The surface covered by this binder is a strongly acidic, mostly helical face of a ferritin-like domain-containing protein from Acetobacteraceae. Glutamates and aspartates run along it, interspersed with polar and aliphatic side chains, and a stretch of loop completes the site.

The target sequence: MASDIRDLLTMELQDTYSAETQILDALPQMIDATTNPKLKQAFQEHLQVTQRQVERLETVCQQLGIEPEGETCNAMEGLVEESEEIIDELDRGPVLDAALIGAAQKVEHYEMAAYGTLTAMLKSMGETKAADLLAQTLKEEKDTDELLTQIAESEVNPAALGQQPANDQAGGSRGAA

The starting design, a minibinder of 63 residues: NLAEYRAKLQAAEDTYIAAVLAVLAEAERDGLSPEQTSRKLRLAEISHENRVQRINRRYERKQ

Backbone model:
């Protein structure tokens, strides 16, 4: 049974569903930990996007007669765990914001690989409606990744470069003068 | 350590309770059907299960 392409599709859909539910769990913690307003809003908007992506996966699974729940996605579990460790270890501020962008982009690239794989498999199987639905998710993940890079380059990384420890000990009074 | 592990489990429980309350508030505010409400509650439950599993695995690794 495990050698059937339909069984592989089932496993990949279930893995992706697990990943999406884990992202839903992680985003509130990341939002709370973020200080940059644009980054915080980007995570807030992506939470709404991810909720719709979960619904979209459920729709695809229903159309294919596949149960969306399966085994936990180990890859996403590792990525979420790393983001939780970063939040535990770094002080609130632009350096943590930069680390959160990195963690989030790893998640986005995992999802781009997952949805790219699913879309290609579904097209090959002639499931064009399902493929088109998941291609929409693939585009959304690419767009989020590009937005995160833009926020990193325009605001977060420059702010993090100004937060050097030696300068920050003296610079803590910089704005108070 | 055991105190940190228990604190993380308590925080996960608090997060789950908040998520359930948010779903119920949304259901009342937006007039969600019983089926819509049940599905959102299931998603909150899955998220809680995922978090607890990660907490348990981190604790087991540190032993």
């Amino acid at each position: 049974m495990a050698s059937d392409i339909r069984d592989l599709l089932t496993m990949e859909l279930q893995d992706t569903y697990s990943a999406e539910t884990q992202i839903l769990d992680a985003l509130p913690q990341m939002i709370d930990a973020t200080t940059n307003p644009k980054l915080k809003q980007a995570f807030q908007e992506h939470l709404q996007v991810t909720q719709r992506q979960v619904e979209r996966l459920e729709t695809v699974c229903q159309q294919l007669g596949i149960e969306p729940e399966g085994e936990t996605c180990n890859a996403m579990e590792g990525l979420v765990e790393e983001s939780e460790e970063i939040i535990d270890e770094l002080d609130r501020g632009p350096v943590l914001d930069a680390a959160l962008i990195g963690a989030a982009q790893k998640v986005e690239h995992y999802e781009m690989a997952a949805y790219g794989t699913l879309t290609a498999m579904l097209k090959s199987m002639g499931e064009t409606k399902a493929a088109d639905l998941l291609a929409q998710t693939l585009k959304e993940e690419k767009d989020t990744d590009e937005l995160l890079t833009q926020i990193a380059e325009s605001e977060v990384n420059p702010a993090a470069l100004g937060q050097q420890p030696a300068n920050d000990q003296a610079g803590g009074s910089r704005g108070a003068a | 350590n055991l105190a940190e592990y228990r604190a993380k489990l308590q925080a996960a429980e608090d997060t789950y309770i908040a998520a359930v309350l948010a779903v119920l508030a949304e259901a009342e505010r937006d007039g969600l059907s019983p089926e819509q409400t049940s599905r959102k509650l299931r998603l909150a439950e899955i998220s809680h299960e995922n978090r607890v599993q990660r907490i348990n695995r981190r604790y087991e690794r540190k032993q």

Every structure and every effect on binding described here was computed, and none was measured at the bench.

In the starting model, the binder met the target almost entirely through its second helix. A row of binder arginines, from Arg39 to Arg61, paired with target carboxylates, while the binder's Ile46 and Asn50 sat against target Thr21. Each design carried a single swap in that helix and was compared with the incumbent, the best design up to that point.

The swap N50R was predicted to be deleterious. The binder's Asn50 had hydrogen-bonded to target Thr21 and rested against target Gln22, and with arginine there the complex could no longer be modelled with confidence. Extra positive charge looks attractive on so acidic a target, but the immediate partners of this position were neutral and polar. A short amide probably reached them at a distance that a long side chain could not match. The starting design remained the incumbent.

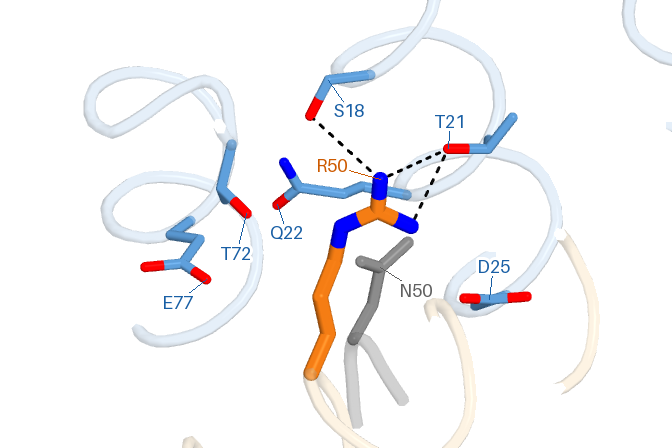
The N50R swap, with the old side chain in gray, the new one in orange, and target residues, including Thr21, Gln22 and Asp25, in blue. In every panel, a dashed line is a polar contact in that particular model; the discussion ignores those that don't recur across predictions.

R54L was predicted to be beneficial. The binder's Arg54 had formed salt bridges with target Asp25 and Glu84 and lain against Glu77, Val80 and Glu84. Leucine gave these up and settled on target Glu81, while binder Arg58 gained packing against target Glu84 and binder Arg61 against target Glu81. One reading is that a compact, uncharged side chain relieved crowding among the binder's arginines and let the others lie closer, which outweighed the lost salt bridges. This design became the incumbent.

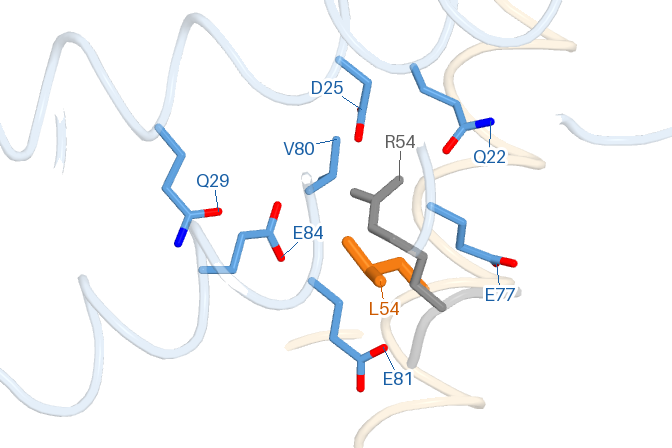
R54L among target Asp25, Glu77, Val80, Glu81 and Glu84.

With I46H, the prediction was strongly deleterious. The binder's Ile46 had nestled against Thr21 on a target helix and Glu69 in the target's loop, whereas the histidine design had no reliable placement. A branched aliphatic group can cover the methyl of a threonine and the methylenes of a glutamate, and a flat, polar ring presumably did that poorly. Isoleucine stayed.

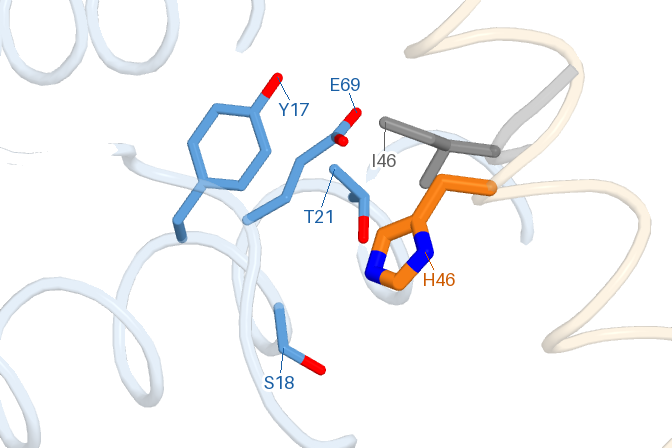
I46H beside target Tyr17, Ser18, Thr21 and Glu69.

R57A was predicted to be neutral. In the incumbent, binder Arg57 lay along target Glu77 and Glu81 and formed salt bridges with both, and alanine kept no lasting contact with the target. Ion pairs near solvent often return little more than the cost of stripping water from the charges, which may be why these were dispensable. The swap was not carried forward.

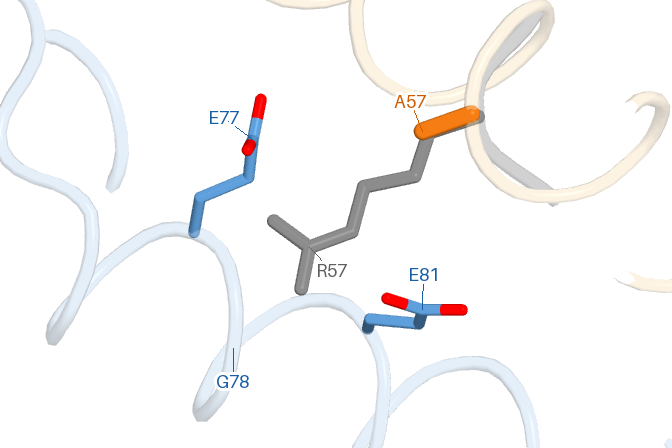
R57A opposite target Glu77, Gly78 and Glu81.

The design carrying L54K was predicted to be strongly deleterious. Binder Leu54 had leaned on target Glu81, and with lysine the model found no dependable arrangement of the two chains. Although target glutamates surrounded this position, leucine had now outperformed both basic residues. That suggests the spot rewarded nonpolar contact with the glutamate stems more than pairing with their tips, and Leu54 was retained.

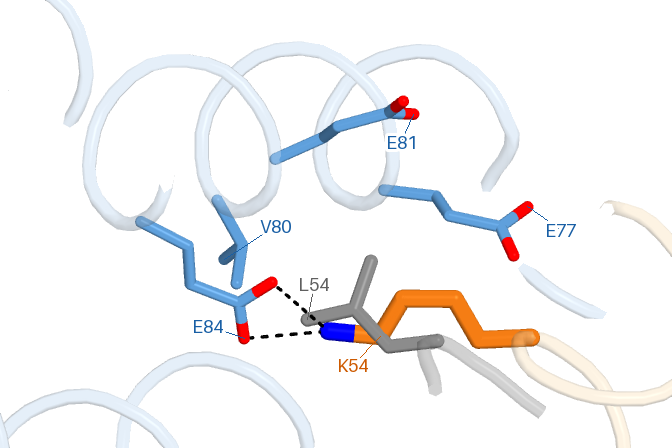
L54K with target Glu77, Val80, Glu81 and Glu84.

For R58Q, the predicted effect was neutral. Binder Arg58 had touched target Glu81, Glu84 and Glu85 and made salt bridges to Glu84 and Asp88. Glutamine stayed against target Glu81 and hydrogen-bonded to Glu84. Elsewhere, binder Gln53 gained a hydrogen bond and packing with target Thr72, while binder Arg51 lost its packing against target Asp25. The gains and losses apparently cancelled, and the incumbent kept its arginine.

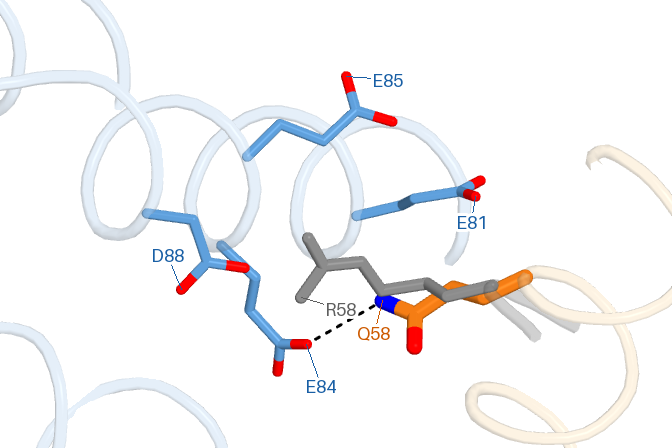
R58Q alongside target Glu81, Glu84, Glu85 and Asp88.

I46K was predicted to be severely deleterious. The contacts of binder Ile46 with target Thr21 and Glu69 gave way to a complex too uncertain to interpret. Lysine might in principle have paired with that glutamate, yet it fared badly, as histidine had. Together the two swaps implied that the value of this position lay in hydrophobic shape, and the incumbent stood.

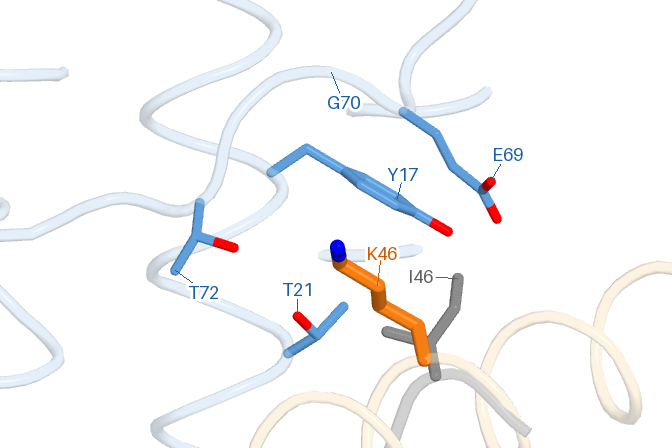
I46K near target Tyr17, Thr21, Glu69 and Thr72.

The prediction for L43A was strongly deleterious. Binder Leu43 had made a hydrophobic contact with target Val54, and once it was trimmed to a methyl group the binder could not be placed with confidence. Nonpolar contacts were scarce on this charged face, so this one probably did much to hold the helix in register. The leucine was kept.

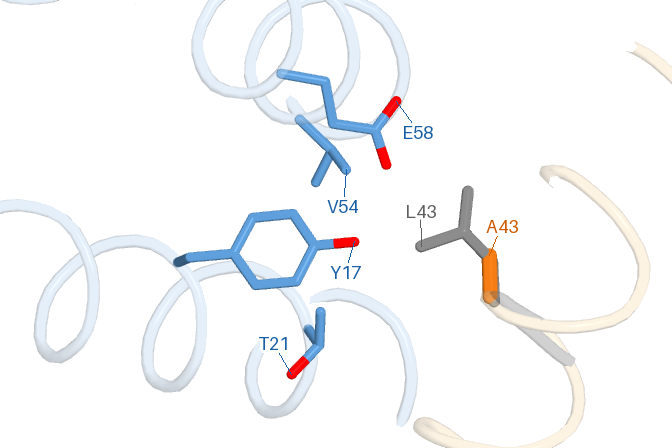
L43A laid onto the earlier design's pose, with target Tyr17, Thr21, Val54 and Glu58.

Q53H came out neutral in the prediction. Binder Gln53 had hydrogen-bonded to target Glu77 and packed against it. Histidine preserved the hydrogen bond without the packing, and farther along the helix binder Arg39 lost its packing against target Glu58. Either side chain can donate a hydrogen bond to a carboxylate, which seems to have made them roughly interchangeable. The incumbent was unchanged.

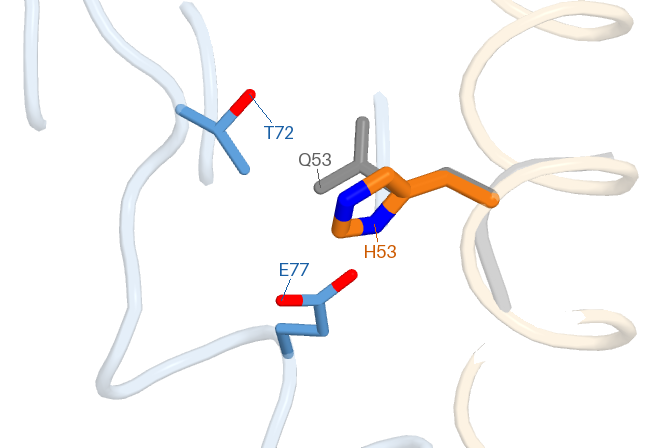
Q53H next to target Thr72 and Glu77.

R39N was predicted to be highly deleterious. Binder Arg39 had both lain against target Glu58 and formed a salt bridge with it, and the asparagine design yielded no trustworthy docking geometry. Asparagine is uncharged and was probably too short to span the gap. Unlike the bridges from binder Arg57, this pairing appeared to secure one end of the interface, and Arg39 stayed.

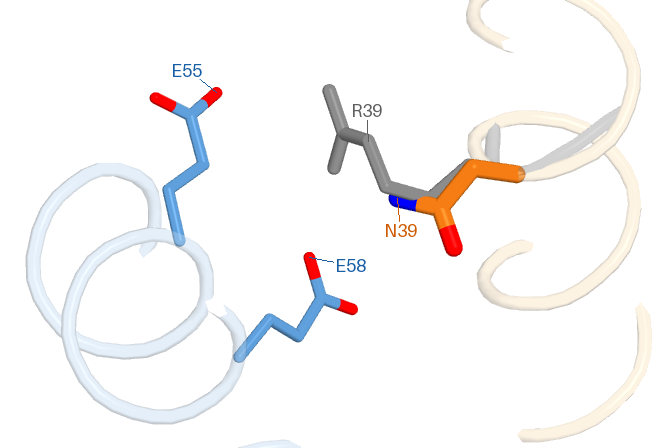
R39N laid onto the earlier design's pose, with target Glu55 and Glu58.

The swap Q53R was predicted to be beneficial. Where the binder's glutamine had offered target Glu77 a hydrogen bond, arginine made a salt bridge, kept the packing and also reached Thr72 in the target's loop. Its full positive charge and greater length plausibly supplied what neither glutamine nor histidine could. The design, now R54L/Q53R, became the incumbent.

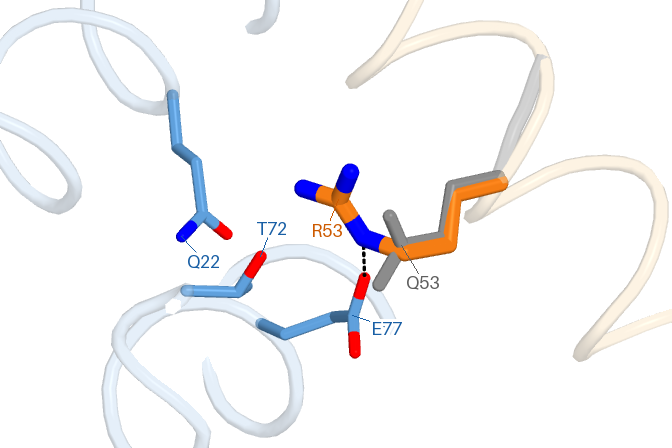
Q53R with target Gln22, Thr72 and Glu77.

For S47V, the computed effect was beneficial. Binder Ser47 had hydrogen-bonded to target Asp25, and valine traded that bond for packing against target Leu24 and Asp25. Binder Leu43 also gained contact with target Leu24, and binder Arg58 picked up a salt bridge to target Glu84. Sitting a helical turn from Leu43, the valine probably extended a small hydrophobic cluster, which could be worth more than a hydrogen bond that water can equally provide. It joined the two earlier swaps in a new incumbent.

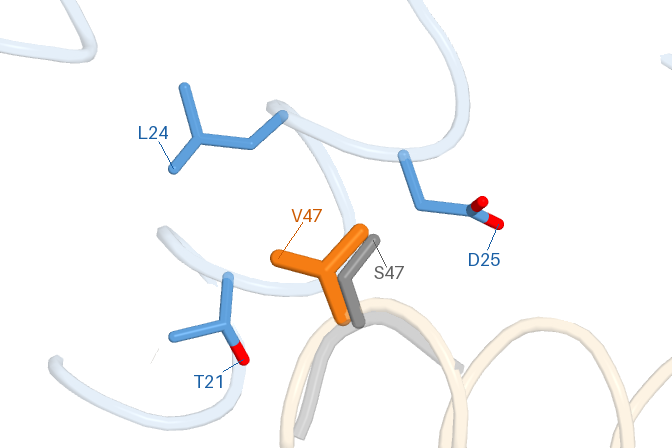
S47V against target Thr21, Leu24 and Asp25.

K40F was predicted to be strongly deleterious. Binder Lys40 had formed a salt bridge with target Glu55, which phenylalanine only grazed. A new contact between binder Leu54 and target Val80 did not compensate. The likely trouble was that the ring removed a charge partner and found no nonpolar surface in return, so added hydrophobicity had nothing to work with. Lysine was retained.

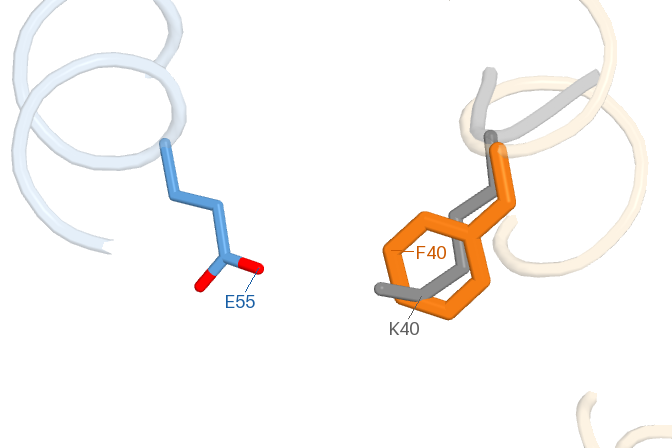
K40F facing target Glu55.

S38A was neutral by prediction. Neither serine nor alanine at this binder position held a persistent contact with the target. Alanine generally favors a helix more than serine does, but any such advantage did not register at the interface, and the swap was left behind.

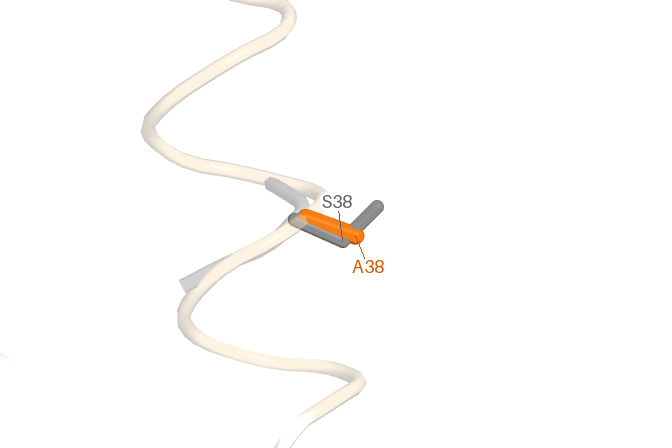
S38A, with no target residue near enough to be drawn.

With N50K, the design was predicted to suffer a strongly deleterious effect. In the incumbent, binder Asn50 hydrogen-bonded to both the backbone and the side chain of target Thr21 and rested on target Gln22. The lysine design had no convincing bound arrangement. An amide can donate and accept hydrogen bonds at short range, whereas lysine and arginine are long and only donate, which may explain why both lost ground here. Asparagine stayed.

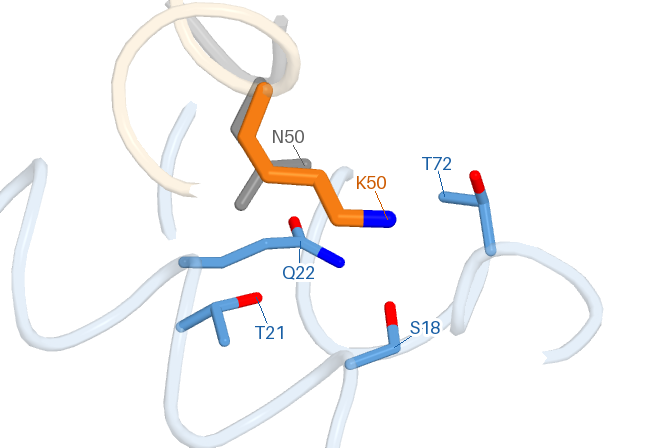
N50K among target Ser18, Thr21, Gln22 and Thr72.

L54F was predicted to be deleterious. Binder Leu54 lay against target Glu81 and Glu84 in the incumbent, and phenylalanine shifted that footprint to Val80 and Glu84. Binder Arg58 meanwhile lost its salt bridge to target Glu84. Nonpolar character alone was apparently insufficient, and the bulkier ring may have disturbed the neighboring ion pair. Leucine was kept.

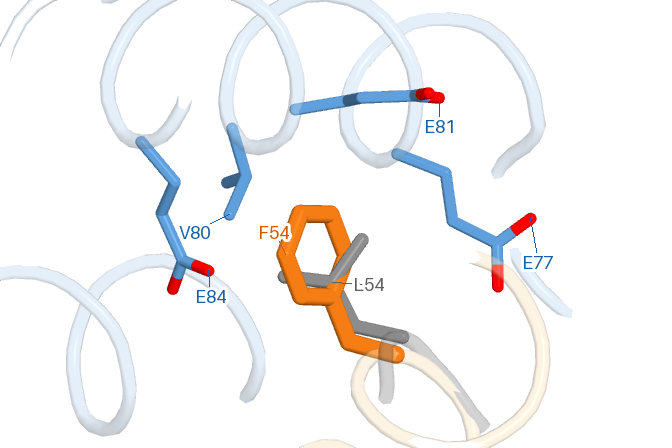
L54F beside target Glu77, Val80, Glu81 and Glu84.

The best design overall was therefore S47V/Q53R/R54L. Together these swaps were predicted to be strongly beneficial relative to the start, and the interface was modelled with confidence.

Its sequence: NLAEYRAKLQAAEDTYIAAVLAVLAEAERDGLSPEQTSRKLRLAEIVHENRVRLINRRYERKQ

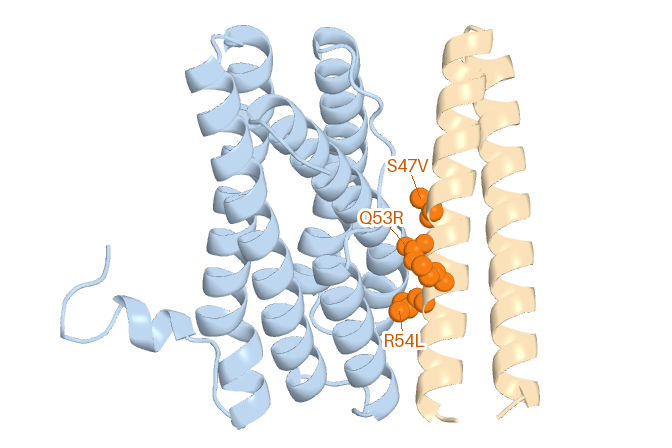
The whole final complex, with the target in pale blue, the binder in pale orange, and the side chains changed by S47V/Q53R/R54L as orange spheres.

Against this target, the predictions favored a helix with aliphatic side chains along its middle and basic ones around them. The binder's Leu43, Ile46 and Val47 formed the nonpolar center, covering target Thr21, Leu24 and Val54 and touching Asp25 and Glu69. Binder position 50 did best with a short amide to hydrogen-bond with target Thr21. Binder position 54 preferred a medium-sized aliphatic residue against target Glu81 and Glu84, with leucine ahead of arginine, lysine and phenylalanine.

Positive charge was favored at particular places: binder Arg39 against target Glu58, binder Lys40 against target Glu55, and binder Arg53 against target Glu77 and Thr72. The binder's Arg57 and Arg58 could each be replaced with little predicted effect, although they were never changed together, and its Ser38 tolerated alanine.

The predictions argued against shrinking binder Leu43, putting polar or charged groups at 46, placing long basic side chains at 50 or 54, and giving up the salt bridges from 39 and 40. Aromatic rings were disfavored at both 40 and 54. However acidic the target, added positive charge was predicted to help only where it reached a carboxylate without displacing a close-fitting aliphatic or amide contact at the center of the interface.